# Editing a minibinder against an MqsR family toxin

The target, a bacterial MqsR family toxin from a type II toxin-antitoxin system: MEKRPPHCKLAVVKSLLAAGKVRATVSALAGGAALGFGFEEIVGVIAALAPRDFYKSMTTHADHRIWQDVYRPKTPAGDVYLKLTVIDDVLIVSFKER

The starting minibinder, 69 residues long: MKTLEELARAYMRASREEKRRILRKIAEIYRRGEGSEREIVELFARLTNGDREAAEIYLAAIKEILENQ

In silico complex, binder last:
Amino acid sequence: MEKRPPHCKLAVVKSLLAAGKVRATVSALAGGAALGFGFEEIVGVIAALAPRDFYKSMTTHADHRIWQDVYRPKTPAGDVYLKLTVIDDVLIVSFKER
Amino acid sequence: MKTLEELARAYMRASREEKRRILRKIAEIYRRGEGSEREIVELFARLTNGDREAAEIYLAAIKEILENQ
Repeated sequence: MEKRPPHCKLAVVKSLLAAGKVRATVSALAGGAALGFGFEEIVGVIAALAPRDFYKSMTTHADHRIWQDVYRPKTPAGDVYLKLTVIDDVLIVSFKER
Repeated sequence: MKTLEELARAYMRASREEKRRILRKIAEIYRRGEGSEREIVELFARLTNGDREAAEIYLAAIKEILENQ
């Protein structure tokens, strides 16, 4: 299932980042590392997101009640596909070259 | 040609763009069968003061690089 508006407002995401409430999956960390990005560099990309970077929201295959927001920002490593969700904190689900 | 260990040490101190380039060199060594998964994980675990979780992430990154060739 997909939708146009972000499931979680970008301002809320950025507020959670500023509070240090952010973590990443192994998959996101591996994708980042492949581009030379560590965790703090990935967080920096999210902190610099603009509304125009938003691509779509989609549900997980495992649970259609869980929404993930997809962004496609330009970074120093090129164009990136970034997927995140908000539970209690920001969970970075995917970070890879587009 | 640099050894796997020399590349991993260089990786740990490199800038982002250098890290990307070095990891690709390590991935090529792995692709040719000239370095095993165990060897790569043990090397990075040693260089990160026993952080095996981080070492497994680097191995996963190497595999991702090869899948996207």

The site is a helical stretch of the target, from Leu29 to Leu35, followed by a loop containing Gly36, Phe37 and Gly38. Glu41 and Ala77 lie nearby. Rich in alanine and glycine, this surface offers shallow nonpolar patches and accessible backbone.

The binder meets it with two helices. From helix 2, Arg16 and Arg20 reach the target's loops and Leu35. From helix 4, Ile57, Ala61, Glu64 and Ile65 line the helical stretch.

Every structure and every verdict on binding here comes from prediction, not measurement. Each design is compared with the reference, the best design so far, which is initially the starting sequence.

## Design 1: K19R

The predicted effect of K19R is positive. On binder helix 2, Lys19 only grazes the target's Gly36. Arg19 hydrogen-bonds to that glycine's backbone and forms a salt bridge with the target's Glu41. Both side chains are positively charged, but arginine's longer reach and broad guanidinium group probably let it serve two partners at once. This design becomes the reference.

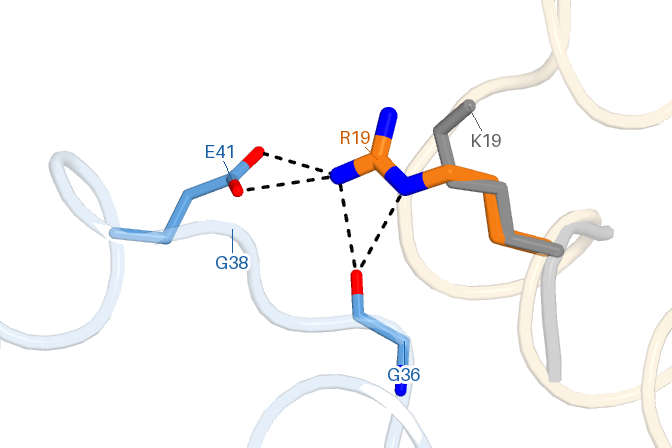
K19R beside target Gly36, Gly38 and Glu41, with the old side chain gray, the new one orange and target residues blue. These views use one predicted model apiece and draw its polar contacts as dashes; the discussion ignores those that don't recur across predictions.

## Design 2: Y11F, R16V, G35A, E64I

With Y11F, R16V, G35A and E64I, the design is expected to be a stronger binder. Arg16 had hydrogen-bonded to the target's Leu35 backbone and touched Gly36, Phe37, Pro76 and Ala77. The compact Val16 rests against Gly36, Phe37 and Glu41. On helix 4, Ile64 trades glutamate's hydrogen bond to the target's Gly31 backbone for packing against Ala30 and Ala34. Binder Arg19 also settles against Gly36, while Phe11 and Ala35 make no lasting target contact.

Nonpolar side chains plausibly suit these patches because they cost less to bury than charges, though no single edit can take the credit. All four enter the reference.

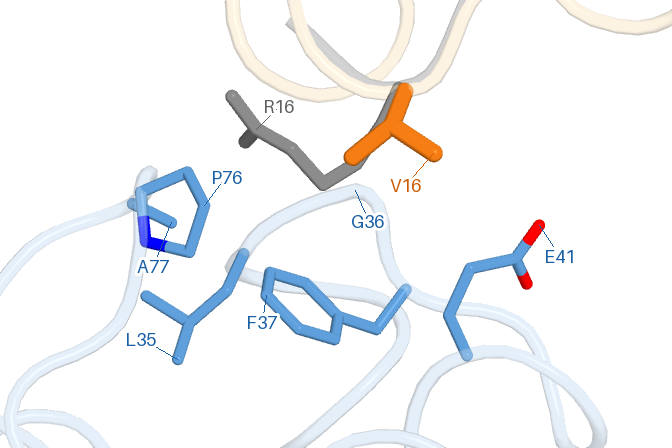
R16V with target Leu35, Gly36, Phe37, Glu41, Pro76 and Ala77.

## Design 3: R19G, L23Q, I57K, A61V

R19G, L23Q, I57K and A61V are strongly disfavored by the calculation, which finds no reliable pose. Glycine cannot supply Arg19's side-chain bonds. Lys57 puts a charge where isoleucine covered the target's Leu29 and Ala30, Val61 adds bulk against its alanines, and Gln23 makes a peripheral position polar. Any of these could contribute.

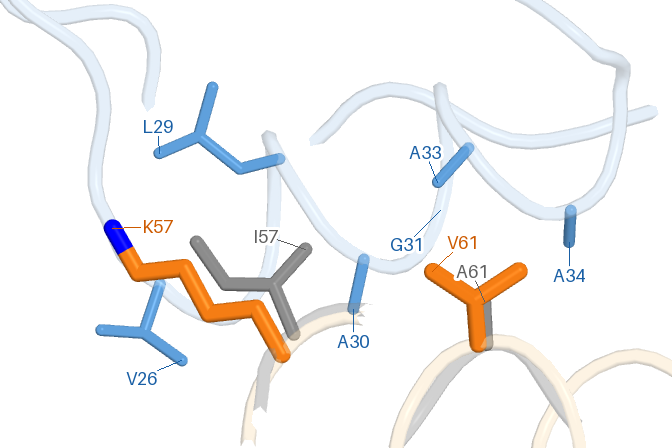
A61V and I57K laid onto the earlier pose, near target Leu29, Ala30, Ala33 and Ala34.

## Design 4: R19V, R20Q, I57K, A60N

The combination of R19V, R20Q, I57K and A60N is expected to bind much more weakly, and its placement is uncertain. Both interface arginines go, including Arg20, which lay against the target's Leu35, hydrogen-bonded to the Ala77 backbone and paired with Glu97. Lys57 and Asn60 also bring polar groups toward the target's Leu29 and Ala30, so both binder helices may lose their hold.

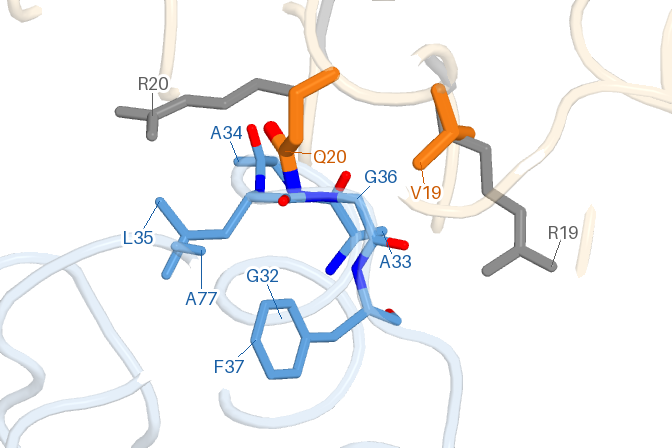
R20Q and R19V laid onto the earlier pose, near target Leu35, Gly36, Phe37 and Ala77.

## Design 5: R20W, L23D, A60L, A61V

For R20W, L23D, A60L and A61V, the predicted effect is strongly negative. No dependable pose emerges. Tryptophan lacks Arg20's charge and flexibility, and Asp23 places an acid near the target's Ala33 and Ala34. Enlarging both binder alanines may also hold helix 4 away from the surface.

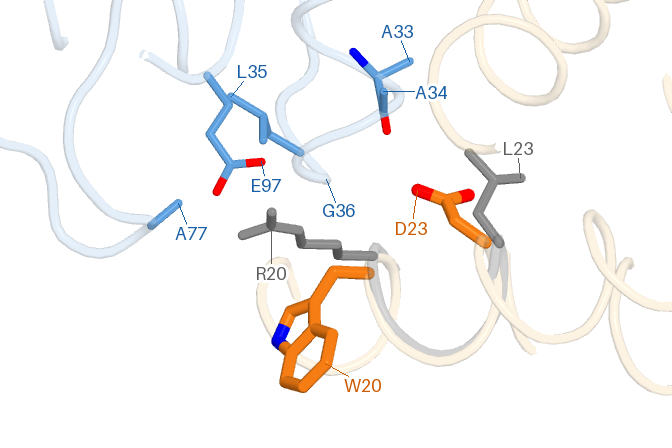
R20W and L23D laid onto the earlier pose, near target Ala33, Ala34, Leu35, Ala77 and Glu97.

## Design 6: R19H, I65M

R19H with I65M gives a much weaker predicted binder, with no trustworthy placement. Histidine is shorter than arginine and mostly uncharged, so it probably cannot link the target's Gly36 and Glu41. Met65 stays nonpolar where isoleucine touched the target's Ala34. That makes position 19 the likelier cause, although the edits are not separated.

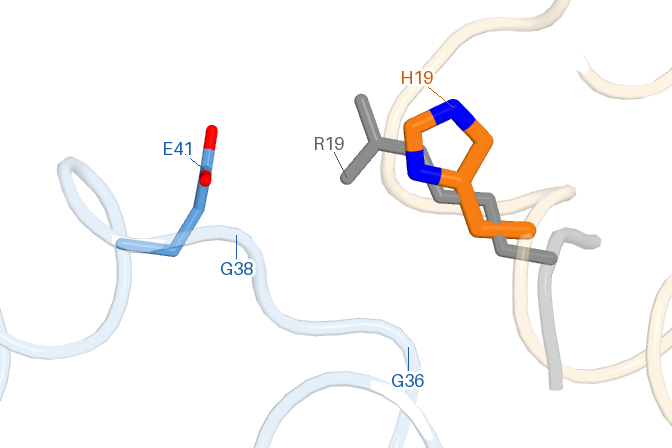
R19H with target Gly36, Gly38 and Glu41.

## Design 7: R20F, I57Y

The calculation heavily disfavors R20F and I57Y, and cannot place the binder with confidence. Phe20 has no side-chain donor for the target's Ala77 backbone and no charge for Glu97. Tyrosine may be too large for the spot Ile57 fills against the target's Leu29 and Ala30.

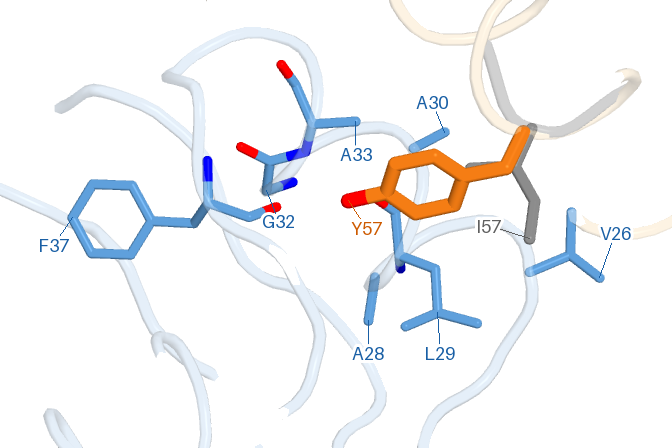
I57Y laid onto the earlier pose, near target Val26, Leu29, Ala30 and Ala33.

## Design 8: L23W, A61Y

L23W and A61Y have a large negative predicted effect. Ala61 had nestled against the target's Ala30, Ala33 and Ala34. The binder now adopts another pose, with Tyr61 on the target's Ile87, while Trp23 has no persistent contact. A likely reading is that the original close fit has no room for one or both rings.

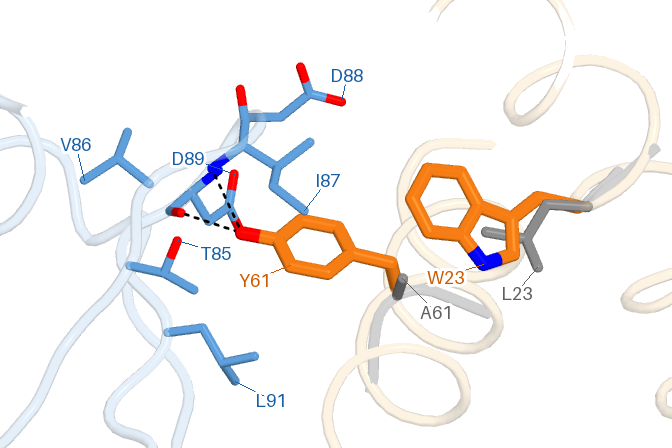
A61Y and L23W, with the old binder laid onto the new pose, near target Val86, Ile87 and Asp88.

## Design 9: A14G, E17L

A14G and E17L are favored by the calculation. On helix 2, Glu17 had no stable target contact, whereas Leu17 packs against the target's Ala77. Binder Arg20 gains a hydrogen bond to the Leu35 backbone and loses its salt bridge with Glu97, so that bridge appears dispensable.

The added nonpolar contact is a plausible source of the gain. Position 14 lies in a loop and makes no steady target contact before or after, but glycine could help indirectly. Both edits are carried into the reference.

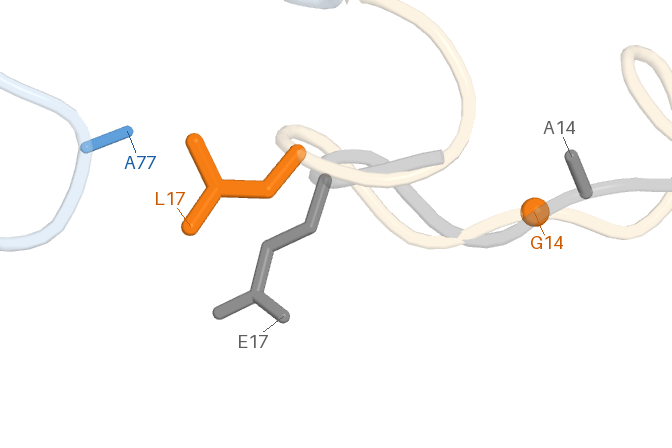
E17L and A14G with target Ala77.

## Design 10: K2L, S15G, R24K, E56K

K2L, S15G, R24K and E56K leave predicted binding about the same. None of these binder positions holds a contact with the target in either design, which may explain why even a charge reversal passes unnoticed. The reference stays.

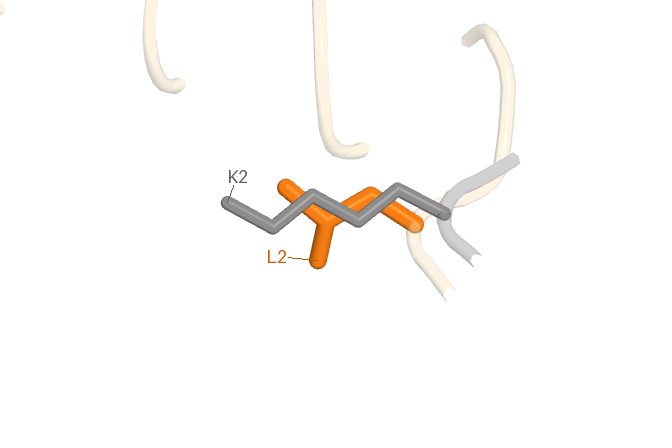
K2L, with no target residue close enough to be drawn.

## Design 11: I57L

The predicted effect of I57L is neutral. In the current reference, Ile57 touches the target's Leu29, and leucine touches both Leu29 and Ala30. Either medium-sized aliphatic side chain seems adequate here, and the reference keeps isoleucine.

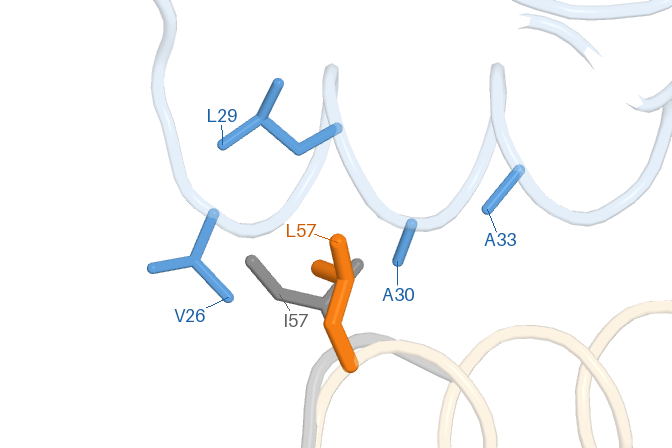
I57L with target Val26, Leu29, Ala30 and Ala33.

## Design 12: I64M

With I64M, the design is expected to bind about as well as the reference. Ile64 covers the target's Ala30 and Ala34, while Met64 shifts to Ala30 and Gly31. This looks like an even exchange of shallow nonpolar contacts, and Ile64 is retained.

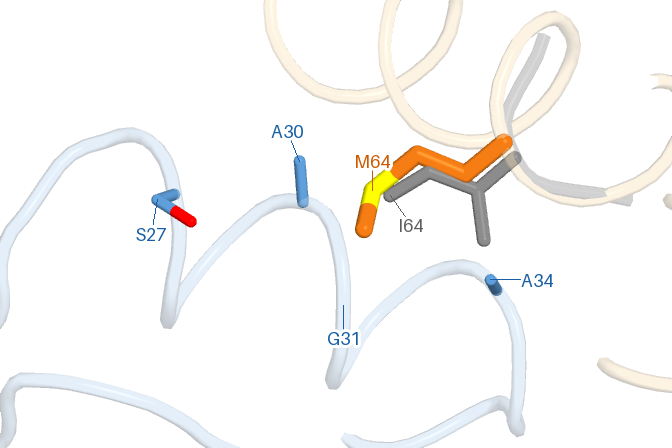
I64M with target Ser27, Ala30, Gly31 and Ala34.

## Design 13: N49G, D51N

The calculation is essentially indifferent to N49G and D51N. Both sit in a binder loop that has no sustained contact with the target through either position, before or after. Neither edit is kept.

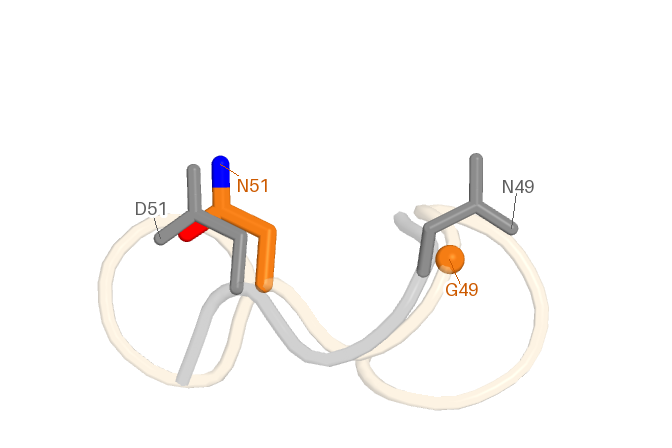
N49G and D51N, with no target residue close enough to be drawn.

## Design 14: L17D, A61I

L17D and A61I make a far weaker predicted binder. The pose changes: Asp17 loses leucine's contact with the target's Ala77, and Ile61 lands on Ile87, away from Ala33 and Ala34. Earlier references held the site with an acidic glutamate at 17, so crowding at 61 is the stronger suspect.

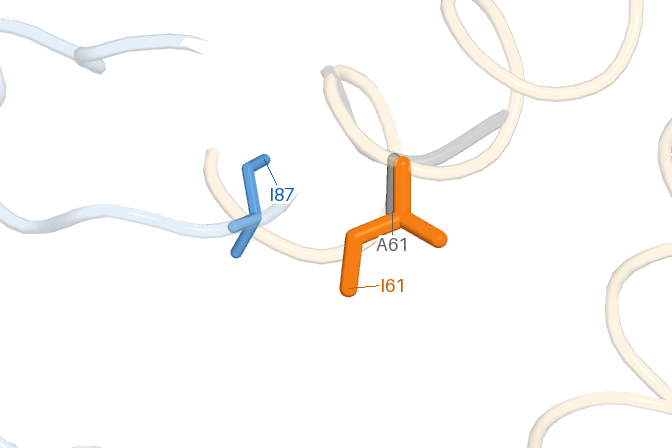
A61I, with the old binder laid onto the new pose, beside target Ile87.

## Design 15: L17M, A61D

For L17M and A61D, the predicted effect is sharply negative. The binder moves, with Met17 against the target's Val45 and Pro76 and Asp61 forming a salt bridge with its Lys14. Methionine is a mild replacement for leucine, but aspartate would bring both bulk and charge against Ala33 and Ala34. The new salt bridge apparently does not repay the loss of that fit.

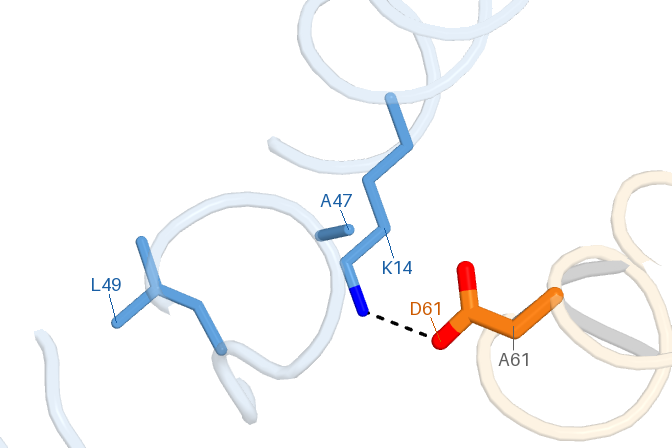
A61D, with the old binder laid onto the new pose, near target Lys14, Ala47 and Leu49.

## Design 16: L17I

L17I makes no appreciable difference to predicted binding. Isoleucine meets the target's Ala77 just as leucine does, suggesting that this contact is not fussy about branching. Leu17 stays in the reference.

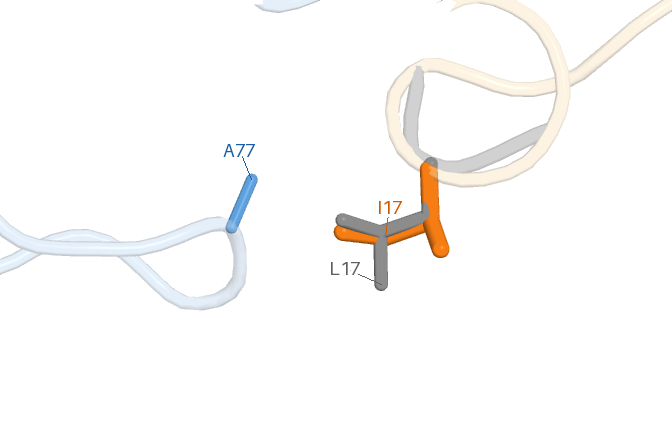
L17I with target Ala77.

## Design 17: R19G, L23F

R19G and L23F are strongly disfavored, and the prediction offers no convincing pose. Removing the Arg19 side chain takes away its links to the target's Gly36 and Glu41, and glycine may also loosen helix 2. Phe23 adds a ring where leucine only brushed the target's Ala33 and Ala34, so crowding could share the blame.

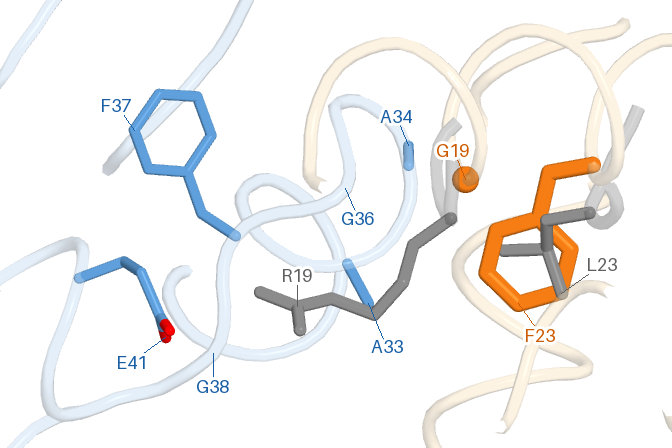
R19G and L23F near target Ala33, Ala34, Gly36 and Glu41.

## Design 18: R19F, L23I, I57L, I65K

With R19F, L23I, I57L and I65K, binding is expected to be much weaker. In a different pose, Phe19 lies against the target's Arg65 and Ile66, Leu57 touches Ile66, and Lys65 pairs with the target's Asp88. Ile23 has no steady partner. Since I57L is neutral alone, suspicion falls mainly on losing Arg19 and on placing a charge where Ile65 covered the target's Ala34.

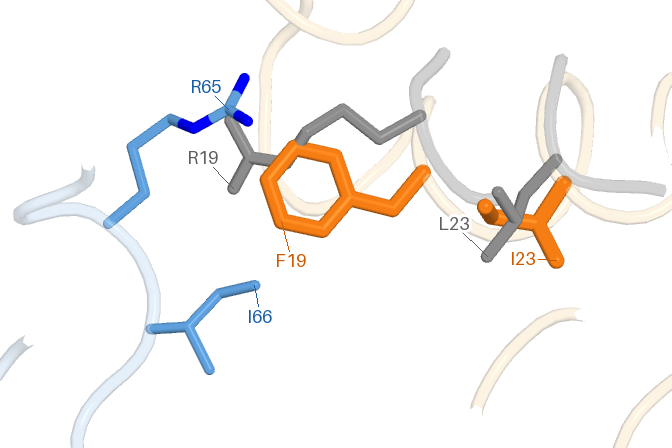
R19F and L23I, with the old binder laid onto the new pose, near target Arg65 and Ile66.

## Design 19: V16I, L23M

V16I and L23M have little net predicted effect. Ile16 keeps the contacts Val16 has in this reference, with the target's Gly36, Phe37, Glu41 and Ala77. Met23 skims Ala33, much as leucine did, and binder Tyr58 gains a contact there. These modest nonpolar swaps seem to fit without adding anything useful, so the reference is unchanged.

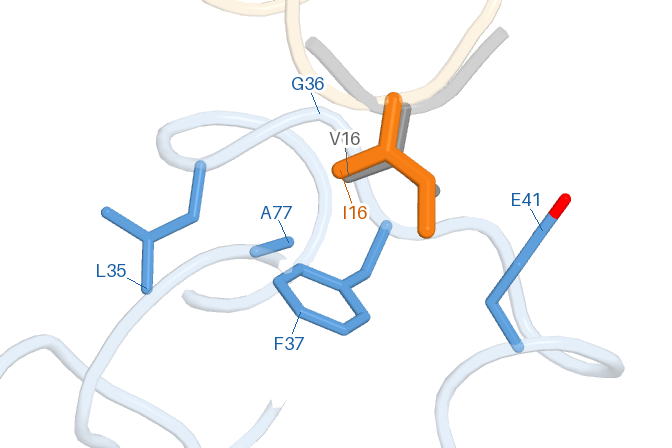
V16I with target Leu35, Gly36, Phe37, Glu41 and Ala77.

## The overall best

Design 9 is the best of the run, with a confidently modelled interface and far stronger predicted binding than the start. It carries Y11F, A14G, R16V, E17L, K19R, G35A and E64I.

Its sequence: MKTLEELARAFMRGSVLERRRILRKIAEIYRRGEASEREIVELFARLTNGDREAAEIYLAAIKIILENQ

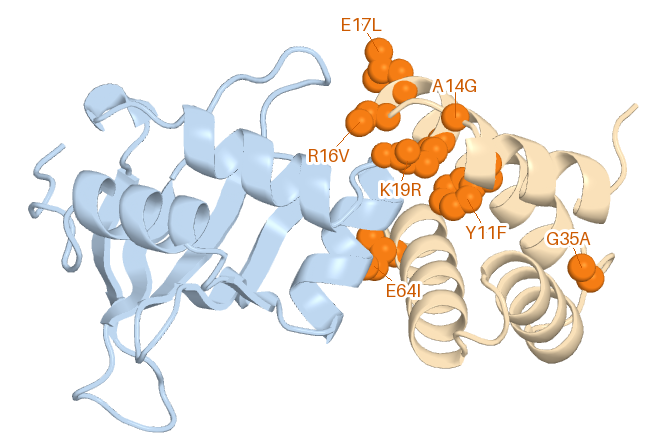
The final complex, with the target pale blue, the binder pale orange and side chains that differ from the start as orange spheres.

## What this target wants

On binder helix 2, the predictions favor arginine at 19, linking the target's Gly36 backbone to Glu41. This is the only gain traced to a single edit. They also favor keeping Arg20, which hydrogen-bonds to the target's Leu35 and Ala77 backbones. Beside these arginines, aliphatic residues do well: valine or isoleucine at 16 against the target's Gly36 and Phe37, and leucine or isoleucine at 17 against Ala77.

On helix 4, they favor a close nonpolar fit. That means alanine at 61 against the target's Ala33 and Ala34, isoleucine or leucine at 57 on Leu29, isoleucine or methionine at 64 over Ala30, and isoleucine at 65 on Ala34.

The predictions argue against replacing Arg19 or Arg20, enlarging Ala61, and putting charges or aromatic rings at 23 or 57. Every design that does so fares far worse, although each carries several edits, so the individual causes remain inferences. The designs that change only positions away from the interface bring no predicted gain.